Our target was a Post-SET domain-containing protein from an Actinomycetes bacterium.

Target sequence: MDAERERRIGLNESVLREVNERIEQAADSFGLGDQPLNLVCECGDPTCVAQITMTPSEYESLRAEPTHFAVAPGHEIADVEQVVERRKGYDVIRKHEGDPAGIARETDPRG

Starting minibinder: NSEEEGLSEEERELRELIEEMKKRIMRSIRSLERKAVEKMGMSEKEAEALVADLKEFVENMEFPIKVDELQ

Computed backbone of the complex, before any changes:
Amino acid sequence: MDAERERRIGLNESVLREVNERIEQAADSFGLGDQPLNLVCECGDPTCVAQITMTPSEYESLRAEPTHFAVAPGHEIADVEQVVERRKGYDVIRKHEGDPAGIARETDPRG
Amino acid sequence: NSEEEGLSEEERELRELIEEMKKRIMRSIRSLERKAVEKMGMSEKEAEALVADLKEFVENMEFPIKVDELQ
Repeated sequence: MDAERERRIGLNESVLREVNERIEQAADSFGLGDQPLNLVCECGDPTCVAQITMTPSEYESLRAEPTHFAVAPGHEIADVEQVVERRKGYDVIRKHEGDPAGIARETDPRG
Repeated sequence: NSEEEGLSEEERELRELIEEMKKRIMRSIRSLERKAVEKMGMSEKEAEALVADLKEFVENMEFPIKVDELQ
């Protein structure tokens, strides 16, 4: 695995996390409560077009760990991350320790 | 040669990919806009105004994809 590619994967995931963060914040400001949200898949594949669905409560649980991302089922990139939970409609992945996790922590929108 | 006319095929593919990513994100934003109308009783104009900043954020965000990552 090329270190440059690992970095690009992590940065792409962080961009998509930032988008989802803004979507969830907007939903909260609208007073939508715990209505399911249509979010973007946070995988590192720049050609991904998948949507994922989760409630704000599920999203908040996801963001409690800065190395965790939500992806459409089967969209994990095994070189840099592993699935730690499978749910209906999305998987939770955790970045491998090292550069992948480091990028995730450095770009944490809540840290 | 001009900067725009000198773009390689890979650079054009990158631009198209970024536009597709923006379209994907816009679908999620439109879904949120629709929920504001349907669940909170906002007018379509009010809901559009509330997501306008989010749309602008997406239009101006930098995507960390390089030409050599396309293939």

The structures and binding effects I'll describe were all computed, so take them as predictions rather than measurements.

## Candidate 1

With M21K in place, the binder was predicted to far outperform the starting design. On the binder's first helix, methionine had only grazed the target. Lysine lay against target L16 and C48 and hydrogen-bonded to the backbones of P46 and C48, and the pose shifted. Its amino group probably suited those backbone carbonyls. This became the incumbent, the design on which further substitutions were made.

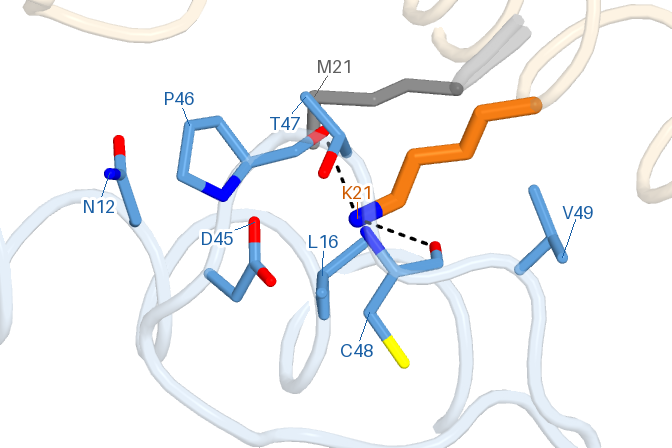
M21K near target L16, P46 and C48, with the old side chain gray, the new one orange and target residues blue. Only one of the repeated predictions is pictured each time, with dashes for its possible hydrogen bonds; the text counts only contacts that most of the models share.

## Candidate 2

Let's talk about L14I, R24E, L54R and P64L. Together they badly hurt predicted binding and were dropped. No reliable pose emerged, so we can only infer why: R24E reversed a charge beside target V49, and L54R put a positive charge where leucine had met target R22 and I23.

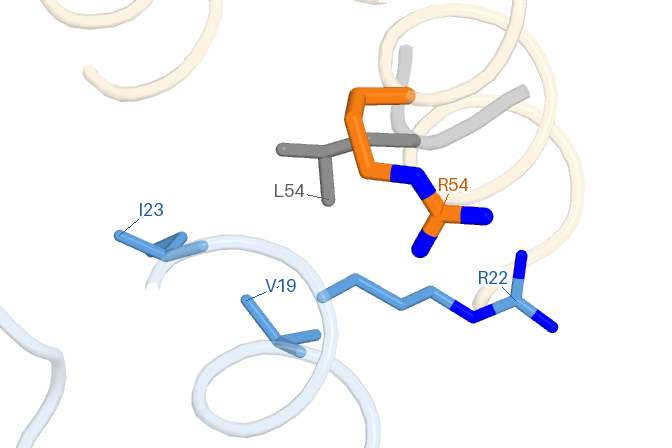
L54R laid onto the earlier pose, beside target V19, R22 and I23.

## Candidate 3

K35R on this target: a probable wash, by prediction. Lysine had rested against target L32, whereas arginine hydrogen-bonded to target Q35 and the backbone of P36. One interaction may simply have paid for the other, and the incumbent stayed.

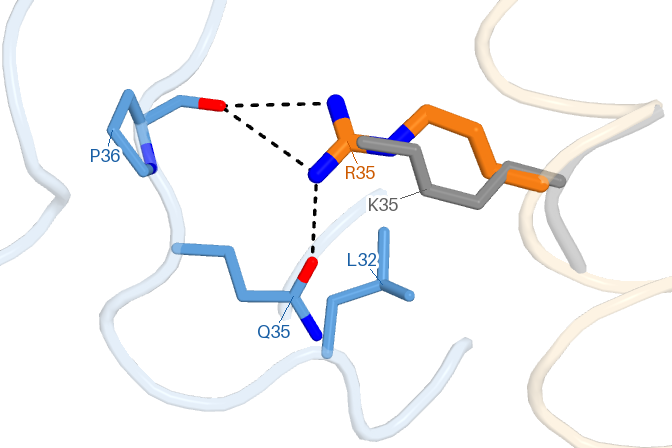
K35R with target L32, Q35 and P36.

## Candidate 4

In our computational screen, D53E, L54T, V58I and K66H were predicted to weaken binding. On the binder's second helix, T54 kept target R22 but lost I23, and position 58 let go of target V19. Poorer coverage of that hydrophobic patch may have mattered, although binder I25 and M61 picked up V19. The set was discarded.

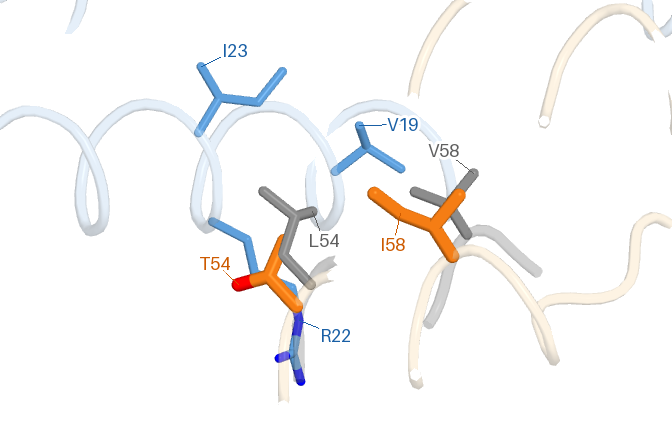
L54T and V58I with target V19, R22 and I23.

## Candidate 5

Bottom line on L17H, L54F, P64V and I65W: improved predicted binding. Binder H17 stayed against target T47, while F54 reached V19 as well as R22 and I23. In the binder's loop, V64 made a backbone hydrogen bond to target N12, perhaps because valine has the amide hydrogen that proline lacks. W65 only brushed target R8 and P46. No substitution could be credited alone, and all four were carried forward.

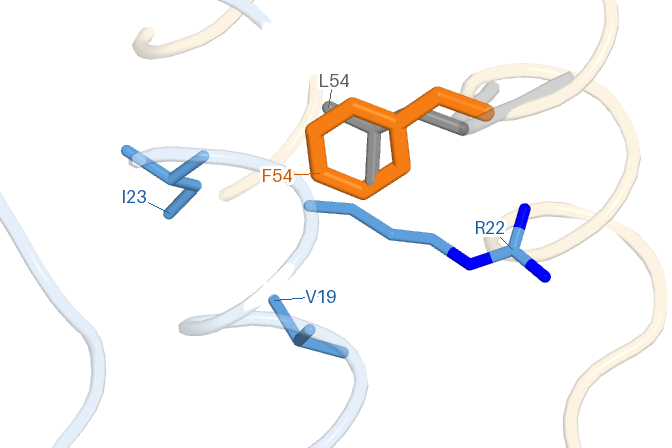
L54F with target V19, R22 and I23.

## Candidate 6

What happened to predicted binding with L14V, K21E, S28Q and E33M was that it fell sharply. There was no dependable pose, and the incumbent stood. K21E was a natural suspect, since glutamate cannot donate lysine's hydrogen bonds to the target backbone at P46 and C48, but the other substitutions could have contributed.

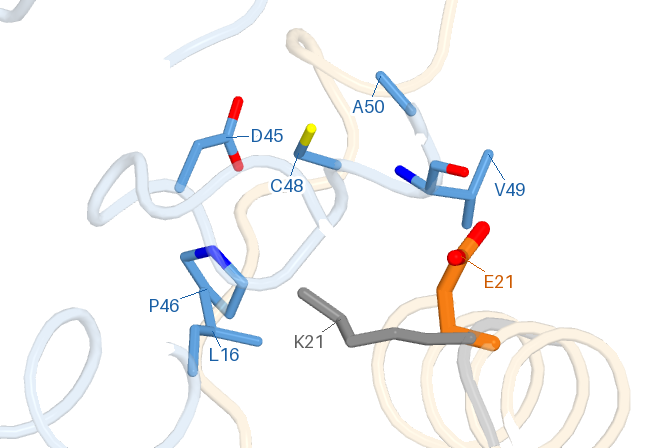
K21E laid onto the earlier pose, near target D45, P46 and C48.

## Candidate 7

With E20R, M40K, A47V and E69D in place, the modelled binder roughly matched the incumbent. Binder K40 added a hydrogen bond to the backbone of target G31, and D69 formed salt bridges with target R5 and R8, where glutamate had bridged only R8. Losing binder R24's bond to target V49 may have offset these gains. Nothing was kept.

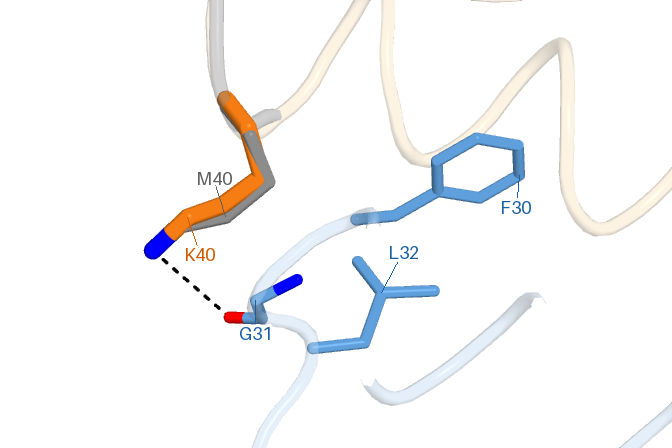
M40K with target F30, G31 and L32.

## Candidate 8

Let's turn to K35F, F54L, F57A and F63Y. They hurt computed binding severely and were rejected. Binder position 54 lost target V19, position 57 lost E18, and position 63 traded V15 for P46. Binder K21 also lost its bond to target P46. Uncovering so much of one target helix was probably costly.

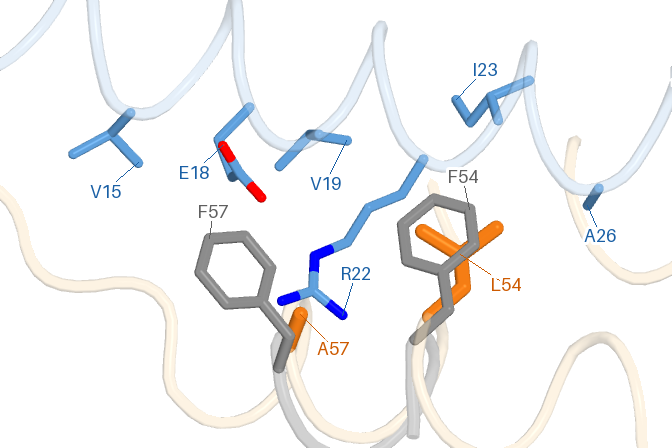
F54L and F57A with target E18, V19, R22 and I23.

## Candidate 9

R24E, E33P, F54P and V64P on this target: a large predicted impairment, with no trustworthy pose. Proline could have disrupted both binder helices, and at position 64 it removed the amide hydrogen that may have bonded to target N12. R24E again reversed a charge beside target V49. The incumbent remained.

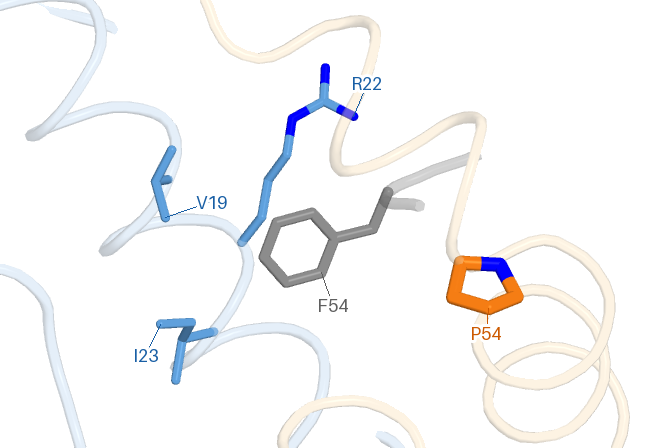
F54P laid onto the earlier pose, beside target V19, R22 and I23.

## Candidate 10

In our screen, K39A, A47D, L50A and F57Y were predicted to weaken binding greatly, and were set aside. The contacts explained little: binder positions 47 and 50 still met target F30, Y57 gained target V19, and M40 lost target L32. Possibly a charged aspartate and a small alanine made a poor pocket for the F30 ring.

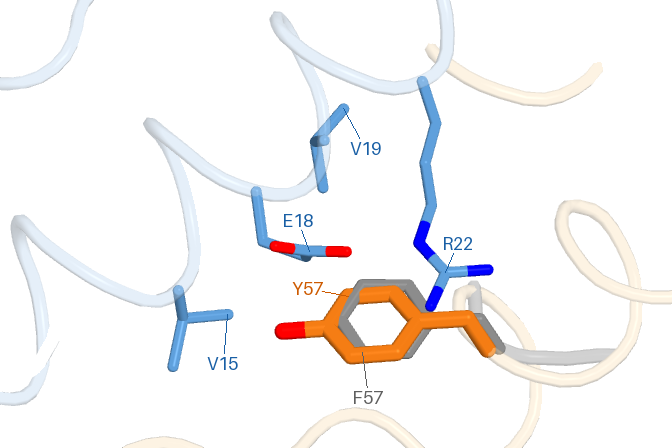
F57Y with target V15, E18, V19 and R22.

## Candidate 11

Bottom line on L14I, S28N, M40L and A47L: predicted binding essentially unaffected. Binder N28 kept serine's hydrogen bond to target Q51 and added one to the N38 backbone. Binder L47 still met target F30, and position 40 moved from target L32 to G31. These substitutions largely preserved each site's chemistry, and none was adopted.

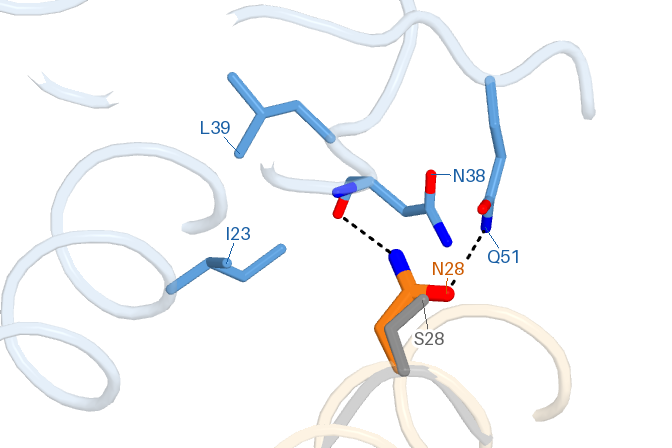
S28N with target N38 and Q51.

## Candidate 12

What happened to modelled binding with E20R, K39E, L50E and E69D was that it went up. Binder E39 hydrogen-bonded to target Q35, which lysine had only skimmed, and E50 bonded to target S29 while staying against F30. D69 bridged target R5 and R8, while R20 scarcely reached target V49. E20R and E69D had already appeared in a neutral set, so the gain could be assigned only to the combination, which became the incumbent.

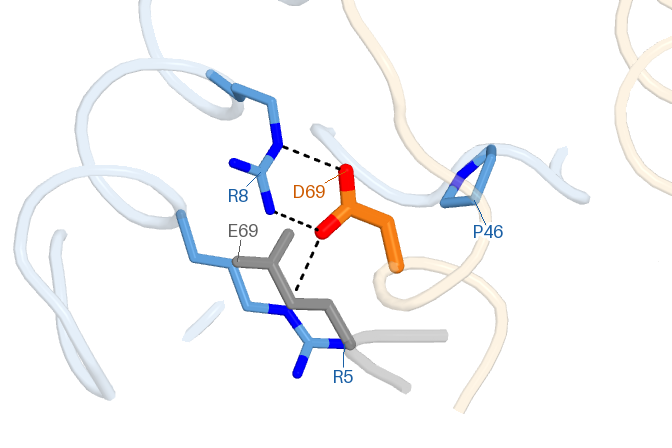
E69D with target R5, R8 and P46.

## Candidate 13

With E9P, E39K, M40K and D68S in place, the binder was expected to do about as well as the incumbent, which stayed. Binder position 9 lay off the interface, and K39 bonded to target Q35 as glutamate had, suggesting that either charge would serve. K40 gained a bond to the backbone of target G31, while position 68 lost its bond to target R5.

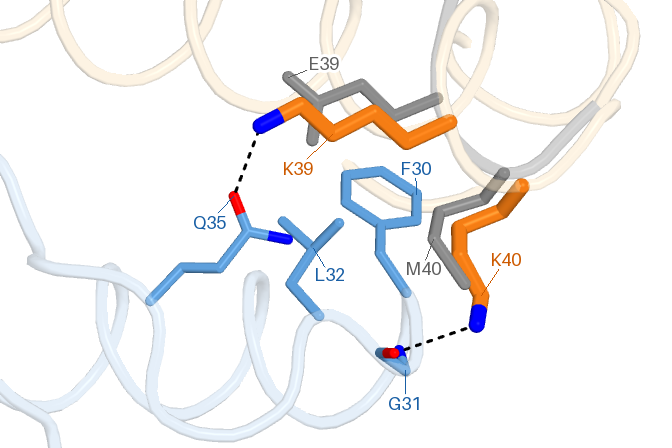
M40K and E39K with target G31, L32 and Q35.

## Candidate 14

Let's talk about E50S. It hardly changed predicted binding and wasn't kept. Serine gave up the hydrogen bond to target S29 but still touched F30, so that bond was apparently dispensable.

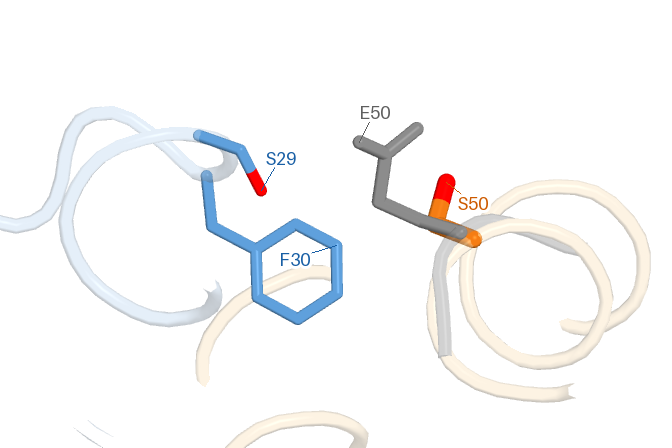
E50S with target S29 and F30.

## Candidate 15

F54L on this target: a probable wash in the predictions. Leucine sat against target R22 and I23 just as phenylalanine had, suggesting that a sizeable hydrophobic side chain sufficed. That made F54L unlikely to explain candidate 8 by itself. The incumbent kept F54.

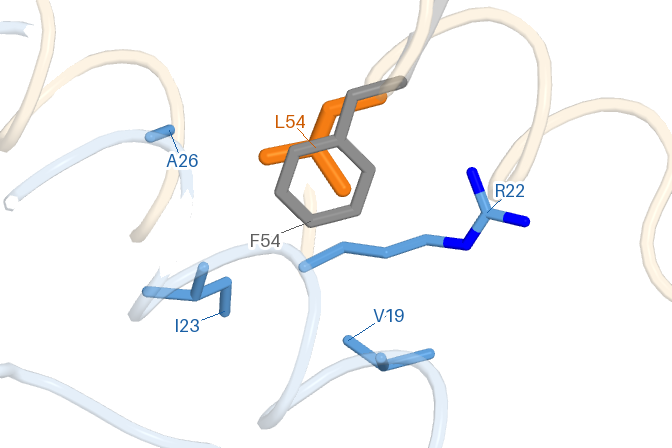
F54L with target V19, R22, I23 and A26.

## Candidate 16

In our screen, L70I was predicted to leave binding about unchanged. Near the binder's tail end, leucine had leaned on target P46, whereas isoleucine only grazed P46 and T47. That contact seemed to matter little, and L70 stayed.

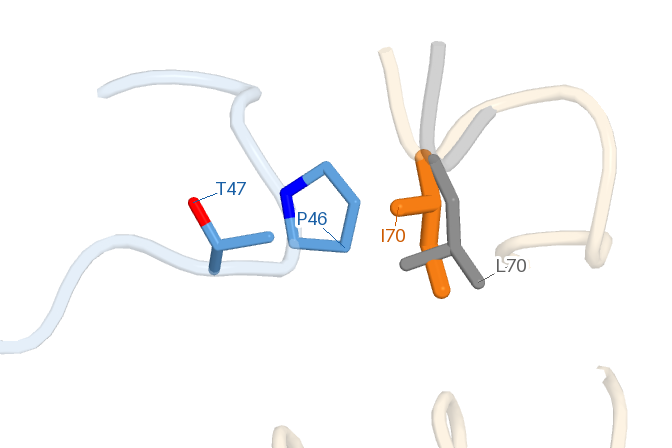
L70I with target P46 and T47.

## Candidate 17

Bottom line on H17N, D53Q, F54D and F63T: poorer predicted binding. Binder D54 gained a salt bridge with target R22 but lost I23, and T63 lost target V15 and L16. Binder W65 also lost its bond to the backbone of target G44. The new charge pair apparently could not make up for these losses, and the set was dropped.

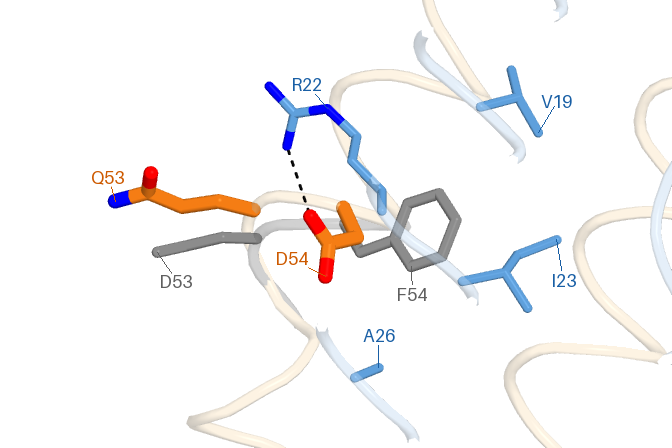
F54D and D53Q with target V19, R22 and I23.

## Candidate 18

What happened to computed binding with K35E, V51I, K66P and L70Q was that it went down, so the incumbent stood. Binder positions 35 and 51 kept their partners, but position 66 moved from target R8 to P46, and Q70 made no lasting contact. Binder K21 and S28 lost bonds to the target backbone at D45 and N38. Proline may have reshaped the loop, though it wasn't tested alone.

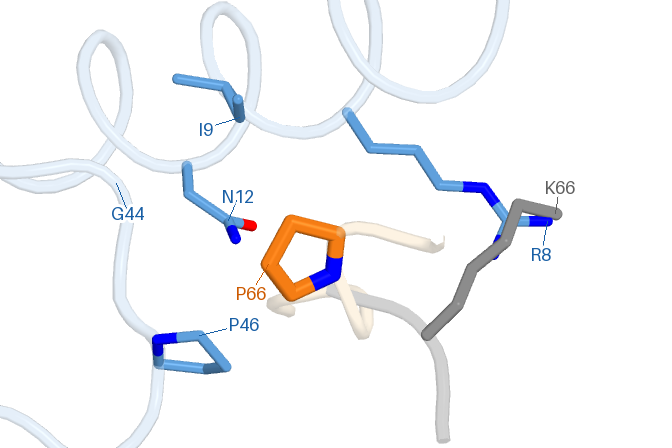
K66P near target R8 and P46, with the old binder laid onto the new pose.

## The resulting design

The best design was candidate 12, predicted to bind far better than the start. It carried L17H, E20R, M21K, K39E, L50E, L54F, P64V, I65W and E69D.

Final sequence: NSEEEGLSEEERELREHIERKKKRIMRSIRSLERKAVEEMGMSEKEAEAEVADFKEFVENMEFVWKVDDLQ

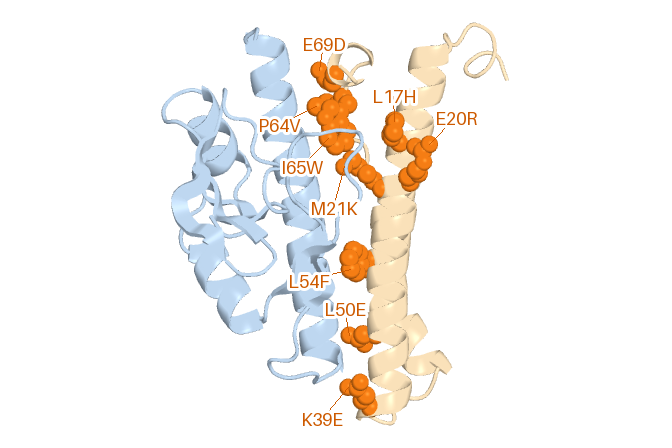
The final complex, with the target pale blue, the binder pale orange and side chains that differ from the start as orange spheres.

So what did this target want? Most clearly, the predictions favored lysine at binder position 21, donating hydrogen bonds to the backbone of the target's D45–C48 loop.

They also favored hydrophobic cover along the target helix: phenylalanine or leucine at binder position 54 against R22 and I23, and, on evidence from grouped substitutions, F57 against target E18 and R22 and F63 against target V15 and L16. Binder L32, A36, M42, A47 and V51 gave target F30 a nonpolar surround. In the binder's loop, the favored design used V64's backbone to reach target N12, W65 to reach G44, and an acidic residue at 69 to pair with R5 and R8. Binder positions 39 and 40 looked tolerant, and extra hydrogen bonds often brought no gain.

The predictions disfavored sets that put acidic residues at binder positions 21, 24 or 47, polar or charged ones at 54, small ones at 57 or 63, or prolines in the contacting parts of the helices and loop. Those substitutions came in groups, so each is a suspect to avoid rather than an established cause.